Engineer: This site on competence protein J (ComJ), from Bacillales, mixes aromatic and aliphatic side chains with histidines, glutamines and acids, mostly on loops. A binder has to cover the greasy parts without stranding polar groups away from water.

The target sequence is: MDSTPVTQEVDMILSHHQLQVRSRDFNEDFCQWGDINVAQGVILHPGYITLDPLLEDTFGACVKLSLRDQFQEDGLAQRRLVVPFEVMERDRLEVLSVQKSFPIELPLENGNYALYFEIAVDKEVYCRLTFVATEERIQPKFLMNDDWGAIEDQLIVEGYR

The starting minibinder is: GPRKIEHFKAPSFEEVDRRSEEIIQEFMREVGVTSKADLVIKVYLYRDPDGILHVTVFAELLN

Structure prediction before any mutation:
């Protein structure tokens, strides 16, 4: 049913609640944390997303990126959410933390995607970022209840809030 | 519960740590606690293209 996914793994250093995925140049206005952004662990702007990996300390984590025809849940996930992601400038595709930046080498085209973010543990903490092309911009939401306050199907608020 | 969000810029992680600690200690005095275990504390960072760290300190009293 799903074709063989294209994958990329990067070894990140995660700290200070910052895992960014973007398809456009740095913009300070897209990096601001308001009360709602803090509570939901997400800052969501077109082509410019910041995700809180939820751990307080500085830690190394594998970040596993994939492009798939259909999303496949990781049974080991402890948080799962989906947000719209617009690929606006292919040459600007990157995943980054405060300490490290990596170009996203998946063959993404300009257009709309659903971006699934999962925090999971299999002996070590890792993150999954799954891209699925969509016809239109999808509605951002949590996909499971978790220990950080998310409720399945609860909407994620867009923008600085 | 009571909470605080503060923003500042810093040239280094050392300055981030110093300023963040000042903010957290001030909040603790304001709400009357002596242990960080009574708080949710989160320090958010991003680095701009000039290498300056932009910091948001979030603190909230648990109960």
């Amino acid at each position: 049913m799903d074709s063989t996914p294209v994958t990329q793994e990067v070894d990140m250093i995660l700290s200070h609640h910052q895992l960014q995925v973007r398809s456009r140049d740095f913009n300070e206005d897209f990096c601001q944390w308001g009360d709602i952004n803090v509570a939901q662990g997400v800052i969501l702007h077109p082509g410019y997303i910041t995700l809180d990996p939820l751990l307080e300390d500085t830690f190394g984590a594998c970040v596993k990126l994939s492009l798939r025809d259909q999303f496949q849940e990781d049974g080991l996930a402890q948080r799962r959410l989906v947000v719209p992601f617009e690929v606006m400038e292919r040459d600007r595709l990157e995943v980054l933390s405060v300490q490290k930046s990596f170009p996203i080498e998946l063959p993404l085209e300009n257009g709309n995607y659903a971006l699934y973010f999962e925090i999971a543990v299999d002996k070590e903490v890792y993150c999954r970022l799954t891209f699925v092309a969509t016809e239109e911009r999808i509605q951002p939401k949590f996909l499971m209840n978790d220990d950080w306050g998310a409720i399945e199907d609860q909407l994620i608020v867009e923008g600085y809030r | 519960g009571p909470r605080k969000i503060e923003h500042f810029k810093a040239p280094s992680f050392e300055e981030v740590d110093r300023r963040s600690e000042e903010i957290i200690q001030e909040f603790m005095r304001e709400v009357g606690v002596t242990s960080k275990a009574d708080l949710v504390i989160k320090v958010y960072l991003y680095r701009d293209p000039d290498g300056i760290l932009h910091v948001t300190v979030f603190a909230e009293l648990l109960n």

Analyst: All the structures and changes in binding here are computed, not measured. The binder's second strand supplies much of the starting interface, helped by its other two strands and its helix.

Engineer: What is the expected outcome of K to H at binder position 42?

Analyst: Probably diminished binding. On the second strand, either residue rests against target H17. Histidine adds a hydrogen bond to target E56, but binder R3 loses its packing against target D35. Lysine's reach and positive charge may better suit this acidic neighbourhood.

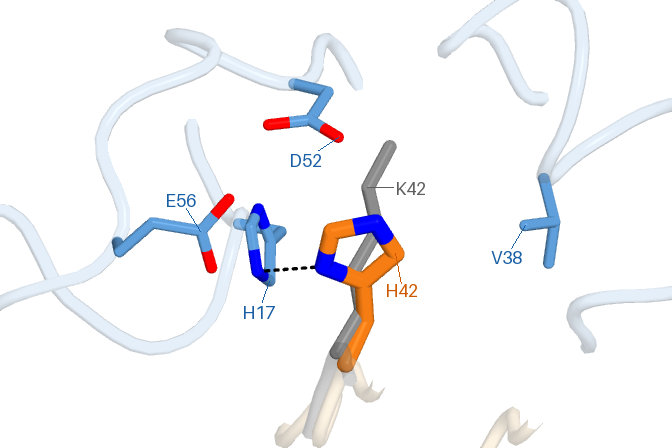
K to H at position 42 near target H17, D52 and E56, with the old side chain gray, the new one orange and target residues blue. The close-ups each come from a single predicted structure, whose polar contacts are dashed; the text follows the consensus of the predictions, so the two can differ.

Engineer: Does K to R at position 42, with Y to Q at position 44, strengthen or weaken the complex?

Analyst: It is predicted to weaken it. Originally both residues meet target H17, and binder Y44 also covers target W33 and V38. The mutant cannot be placed reliably, so its contacts are unknown. Losing the aromatic ring is a plausible cause, but the mutations are not separated.

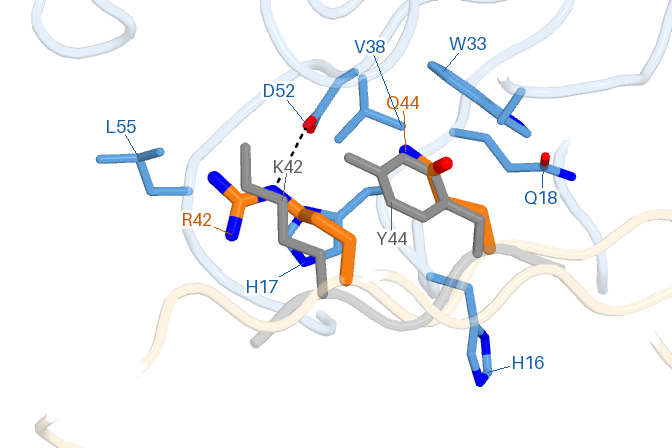
K to R at position 42 and Y to Q at position 44, with target H17, W33, V38 and D52.

Engineer: Is H to L at position 7 favourable or unfavourable?

Analyst: Neither; it looks neutral in the prediction, so the starting design remains the current lead. This first-strand histidine only grazes target W33, while leucine leans on target Q32, an exchange that seems to matter little.

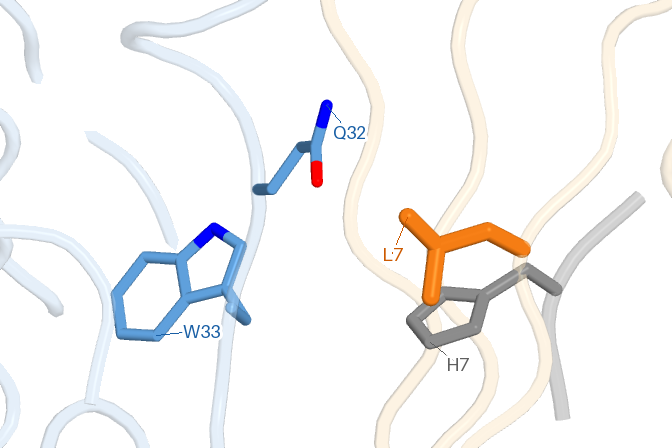
H to L at position 7, with target Q32 and W33.

Engineer: Say we put in F to Y at position 13 and Y to S at position 44. Gain, loss, or no real change?

Analyst: A large predicted loss. Binder F13 reaches from the helix to target V98, and binder Y44 spans target H17, W33 and V38. No trustworthy arrangement emerges for the mutant. Serine is probably too small to cover that patch, though the added hydroxyl at position 13 could also cost something.

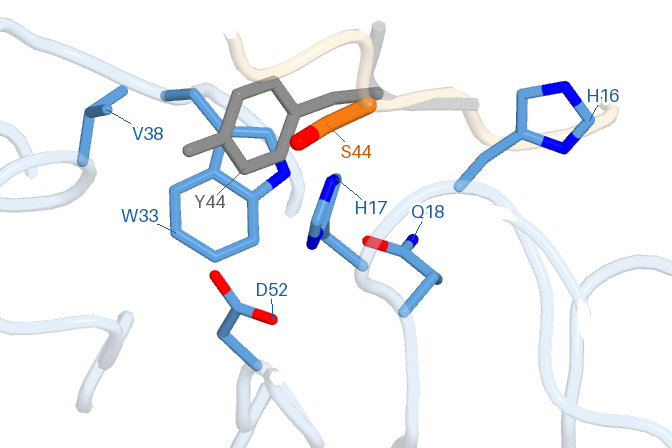
Y to S at position 44, with target H17, W33 and V38.

Engineer: Is the design with L to V at position 45 a stronger binder?

Analyst: Yes, it is modelled as stronger and becomes the current lead. Both side chains lie against target H16 and V98, but a backbone hydrogen bond to target H16 gives way to one with target Q18. Binder R47 also gains a hydrogen bond to the backbone of target V98. Valine's branching favours strands and may help this one settle into the site.

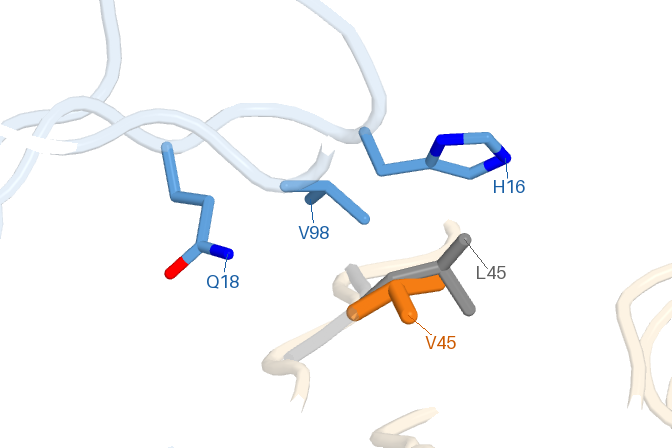
L to V at position 45, with target H16, Q18 and V98.

Engineer: Up, down, or flat: how does I to K at position 41, with Y to S at position 44, affect binding?

Analyst: Down, by the prediction. Binder I41 only brushes target E56, and lysine finds no lasting partner. Serine keeps tyrosine's contact with target W33 but loses H17 and V38. That lost coverage is the likelier cause, although it is not isolated.

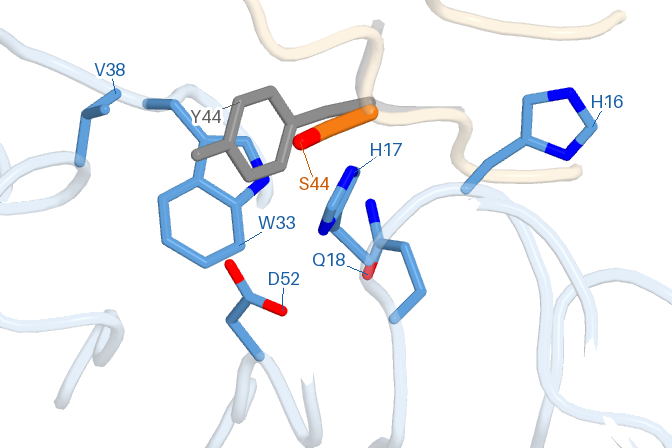
Y to S at position 44, beside target H17, W33 and V38.

Engineer: What should we expect from K to S at position 42 plus D to P at position 48?

Analyst: Probably greatly diminished binding. In the current lead, K42 lies against target H17 and forms a salt bridge with target D52, while binder D48 touches target F26. The mutant's placement is too uncertain to read. Serine cannot supply the charge, and proline may distort the end of the strand.

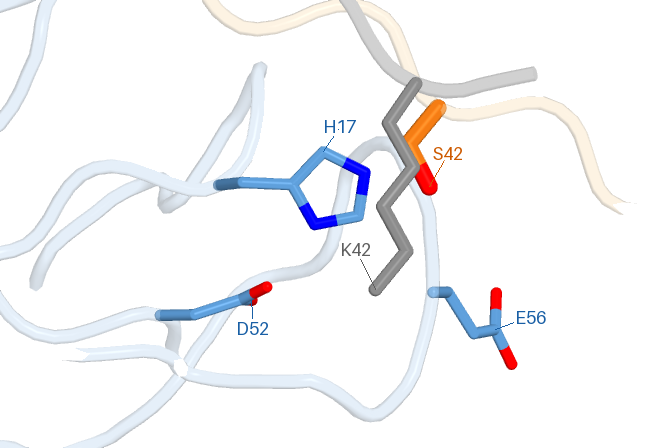
K to S at position 42, with target H17, D52 and E56.

Engineer: Does R to S at position 3, with R to M at position 47, strengthen or weaken the complex?

Analyst: It strengthens the modelled complex, and both mutations carry forward. On the first strand, serine gives up arginine's salt bridge with target D35 and scarcely reaches it. Position 47 trades its hydrogen bond to target V98 for packing against target Q99. Binder F13 now meets that glutamine too, and binder Y46 and T56 gain hydrogen bonds to target W33. The interface may fit better overall, but neither mutation can take the credit alone.

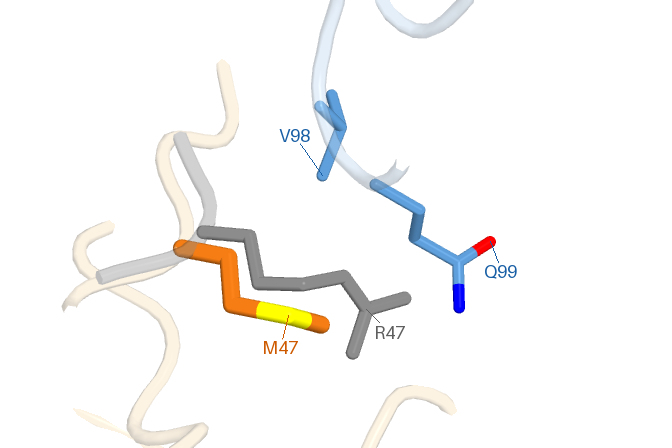
R to M at position 47, with target V98 and Q99.

Engineer: Is K to N at position 42, together with P to Y at position 49, favourable or unfavourable?

Analyst: Unfavourable, as computed. Asparagine stays against target H17 and hydrogen bonds to it, but loses the salt bridge with target D52. In the binder's loop, tyrosine keeps proline's contact with target F26 and adds hydrogen bonds to that residue's backbone and to target D25. Binder T56 loses its bond to the backbone of target W33. The additions apparently fail to repay the losses.

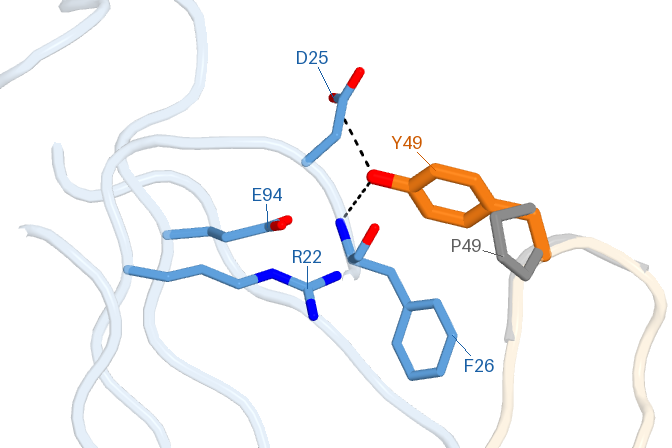
P to Y at position 49, with target D25 and F26.

Engineer: Suppose we introduce M to Y at position 47. Gain, loss, or no real change?

Analyst: A predicted loss. Tyrosine sits against target V98 instead of Q99. Binder F13 loses both of those residues and binder H7 leaves target Q32, although binder Y46 gains contacts with target F26 and Q32. The rigid ring may displace neighbours that flexible methionine accommodates.

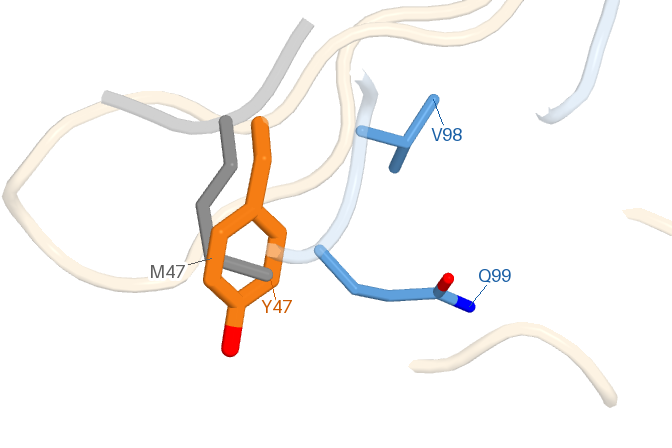
M to Y at position 47, with target V98 and Q99.

Engineer: Up, down, or flat for D to M at position 48?

Analyst: Computed binding goes down. Methionine retains aspartate's contact with target F26 and also reaches target E28. However, binder H7, Y46 and H54 lose their packing against target Q32, Q20 and F26, respectively. The longer side chain seems to gain locally at the expense of the wider fit.

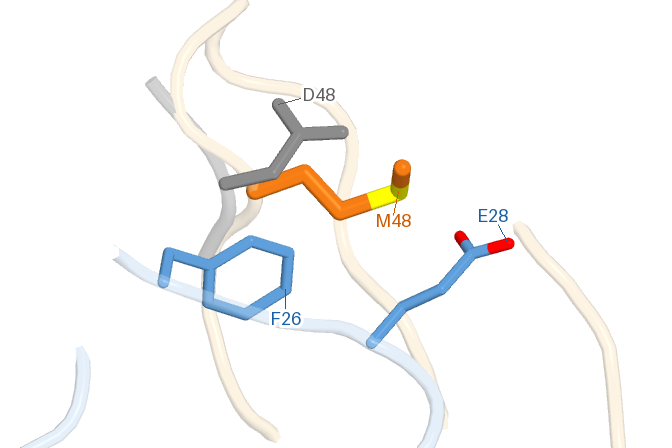
D to M at position 48, with target F26 and E28.

Engineer: What is the expected outcome of I to S at position 5?

Analyst: Probably weaker binding. This first-strand isoleucine lies over target G34 and D35, whereas serine merely skims target W33. Binder T56 also loses its hydrogen bond to that tryptophan's backbone. Glycine leaves the target's main chain accessible, and a bulky nonpolar group likely covers it better.

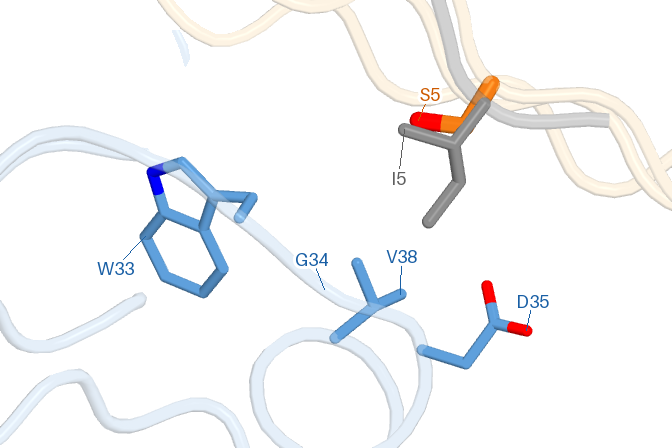
I to S at position 5, with target W33, G34 and D35.

Engineer: Does V to Q at position 45, combined with M to Y at position 47, strengthen or weaken the complex?

Analyst: It is predicted to weaken it sharply. Glutamine stays on target H16 and adds a hydrogen bond there, but loses valine's contact with target V98. Tyrosine touches target V98 as well as Q99. Binder Y46 shifts from target Q20 and W33 toward F26 and Q32. The drop exceeds that for tyrosine alone, suggesting that a long polar residue fits position 45 poorly, at least in this pairing.

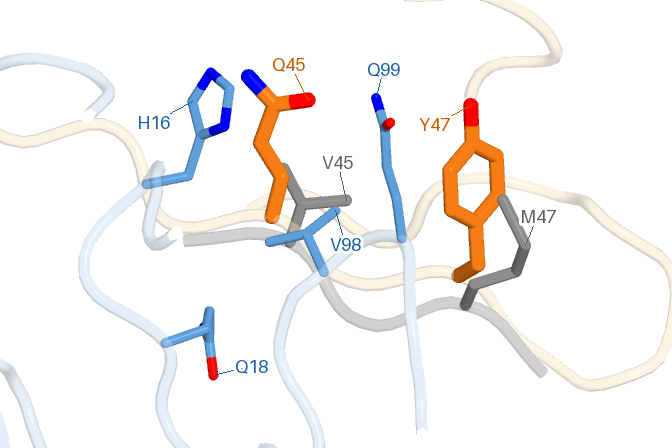
V to Q at position 45 and M to Y at position 47, with target H16, V98 and Q99.

Engineer: Is F to M at position 13, with Y to I at position 46, favourable or unfavourable?

Analyst: Favourable in the prediction, making this the current lead. Methionine keeps phenylalanine's contact with target H16 but releases V98 and Q99. Isoleucine retains target Q20 and C31, gives up tyrosine's contacts with target Q18, W33 and T50, and picks up target V98, which binder V45 no longer touches. Binder M47 gains a backbone-to-backbone hydrogen bond with target V98, and binder H7 bonds to target Y160. Slimmer side chains may let the backbones pair, though their separate contributions are unknown.

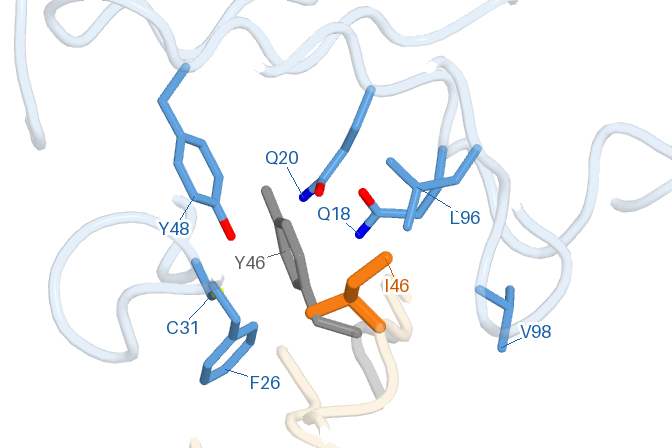
Y to I at position 46, with target Q20, C31 and V98.

Engineer: Say we make P to A at position 11 and I to G at position 46. Gain, loss, or no real change?

Analyst: A loss is expected. Neither residue at loop position 11 holds a contact with the target. Glycine sheds isoleucine's packing against target Q20, C31 and V98, leaving a faint touch on Q18. Binder V45 regains target V98, but binder M47 loses its backbone bond there. An unfilled space and a floppier strand are plausible causes, though losing proline could matter too.

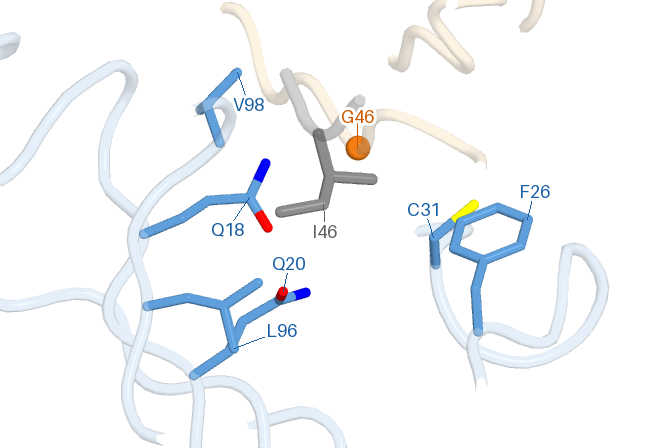
I to G at position 46, with target Q18, Q20, C31 and V98.

Engineer: Is the design with H to Q at position 7 a stronger binder?

Analyst: No, it is predicted to bind about as well, so histidine stays. Histidine rests on target Q32 and hydrogen bonds to target Y160. Glutamine bonds to target Q32 instead, and binder T56 loses its bond to the backbone of target W33. As with leucine, the position appears tolerant.

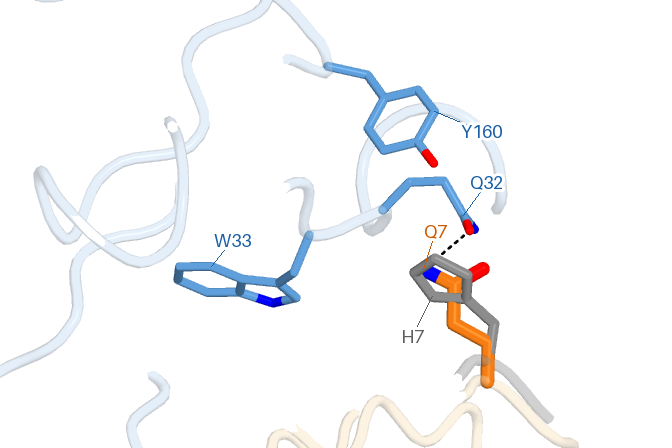
H to Q at position 7, with target Q32, W33 and Y160.

Engineer: Which design comes out best overall?

Analyst: The one carrying R to S at position 3, F to M at position 13, L to V at position 45, Y to I at position 46 and R to M at position 47. Its predicted binding is far better than the starting design's, and its interface is modelled with confidence.

Its sequence is: GPSKIEHFKAPSMEEVDRRSEEIIQEFMREVGVTSKADLVIKVYVIMDPDGILHVTVFAELLN

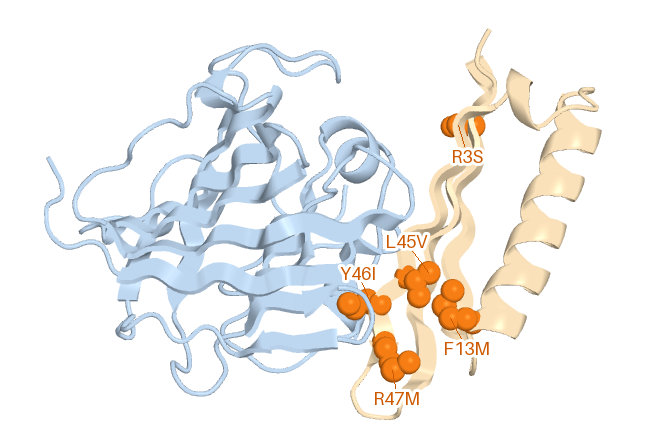
The whole final complex, with the target pale blue, the binder pale orange and side chains that differ from the start as orange spheres.

Engineer: So what does this target want from a binder?

Analyst: The predictions favour an interface carried by the binder's second strand. They prefer lysine at 42, beside target H17 and D52, and tyrosine at 44, across target H17, W33 and V38, although the evidence for tyrosine comes only from paired mutations. Next come compact, branched nonpolar residues: valine at 45 against target H16, and isoleucine at 46 against target Q20, C31 and V98. Flexible methionine suits 47, where its side chain meets target Q99 and its backbone pairs with target V98. Beyond that strand, isoleucine at 5 covers target G34 and D35, methionine at 13 works alongside isoleucine at 46, and position 7 accepts varied chemistry.

The predictions disfavour designs with tiny side chains at binder positions 5, 44 or 46, a replacement for lysine at 42, glutamine at 45, tyrosine at 47, or methionine or proline at 48. An extra hydrogen bond or local contact seems worth little when the rest of the interface loosens around it.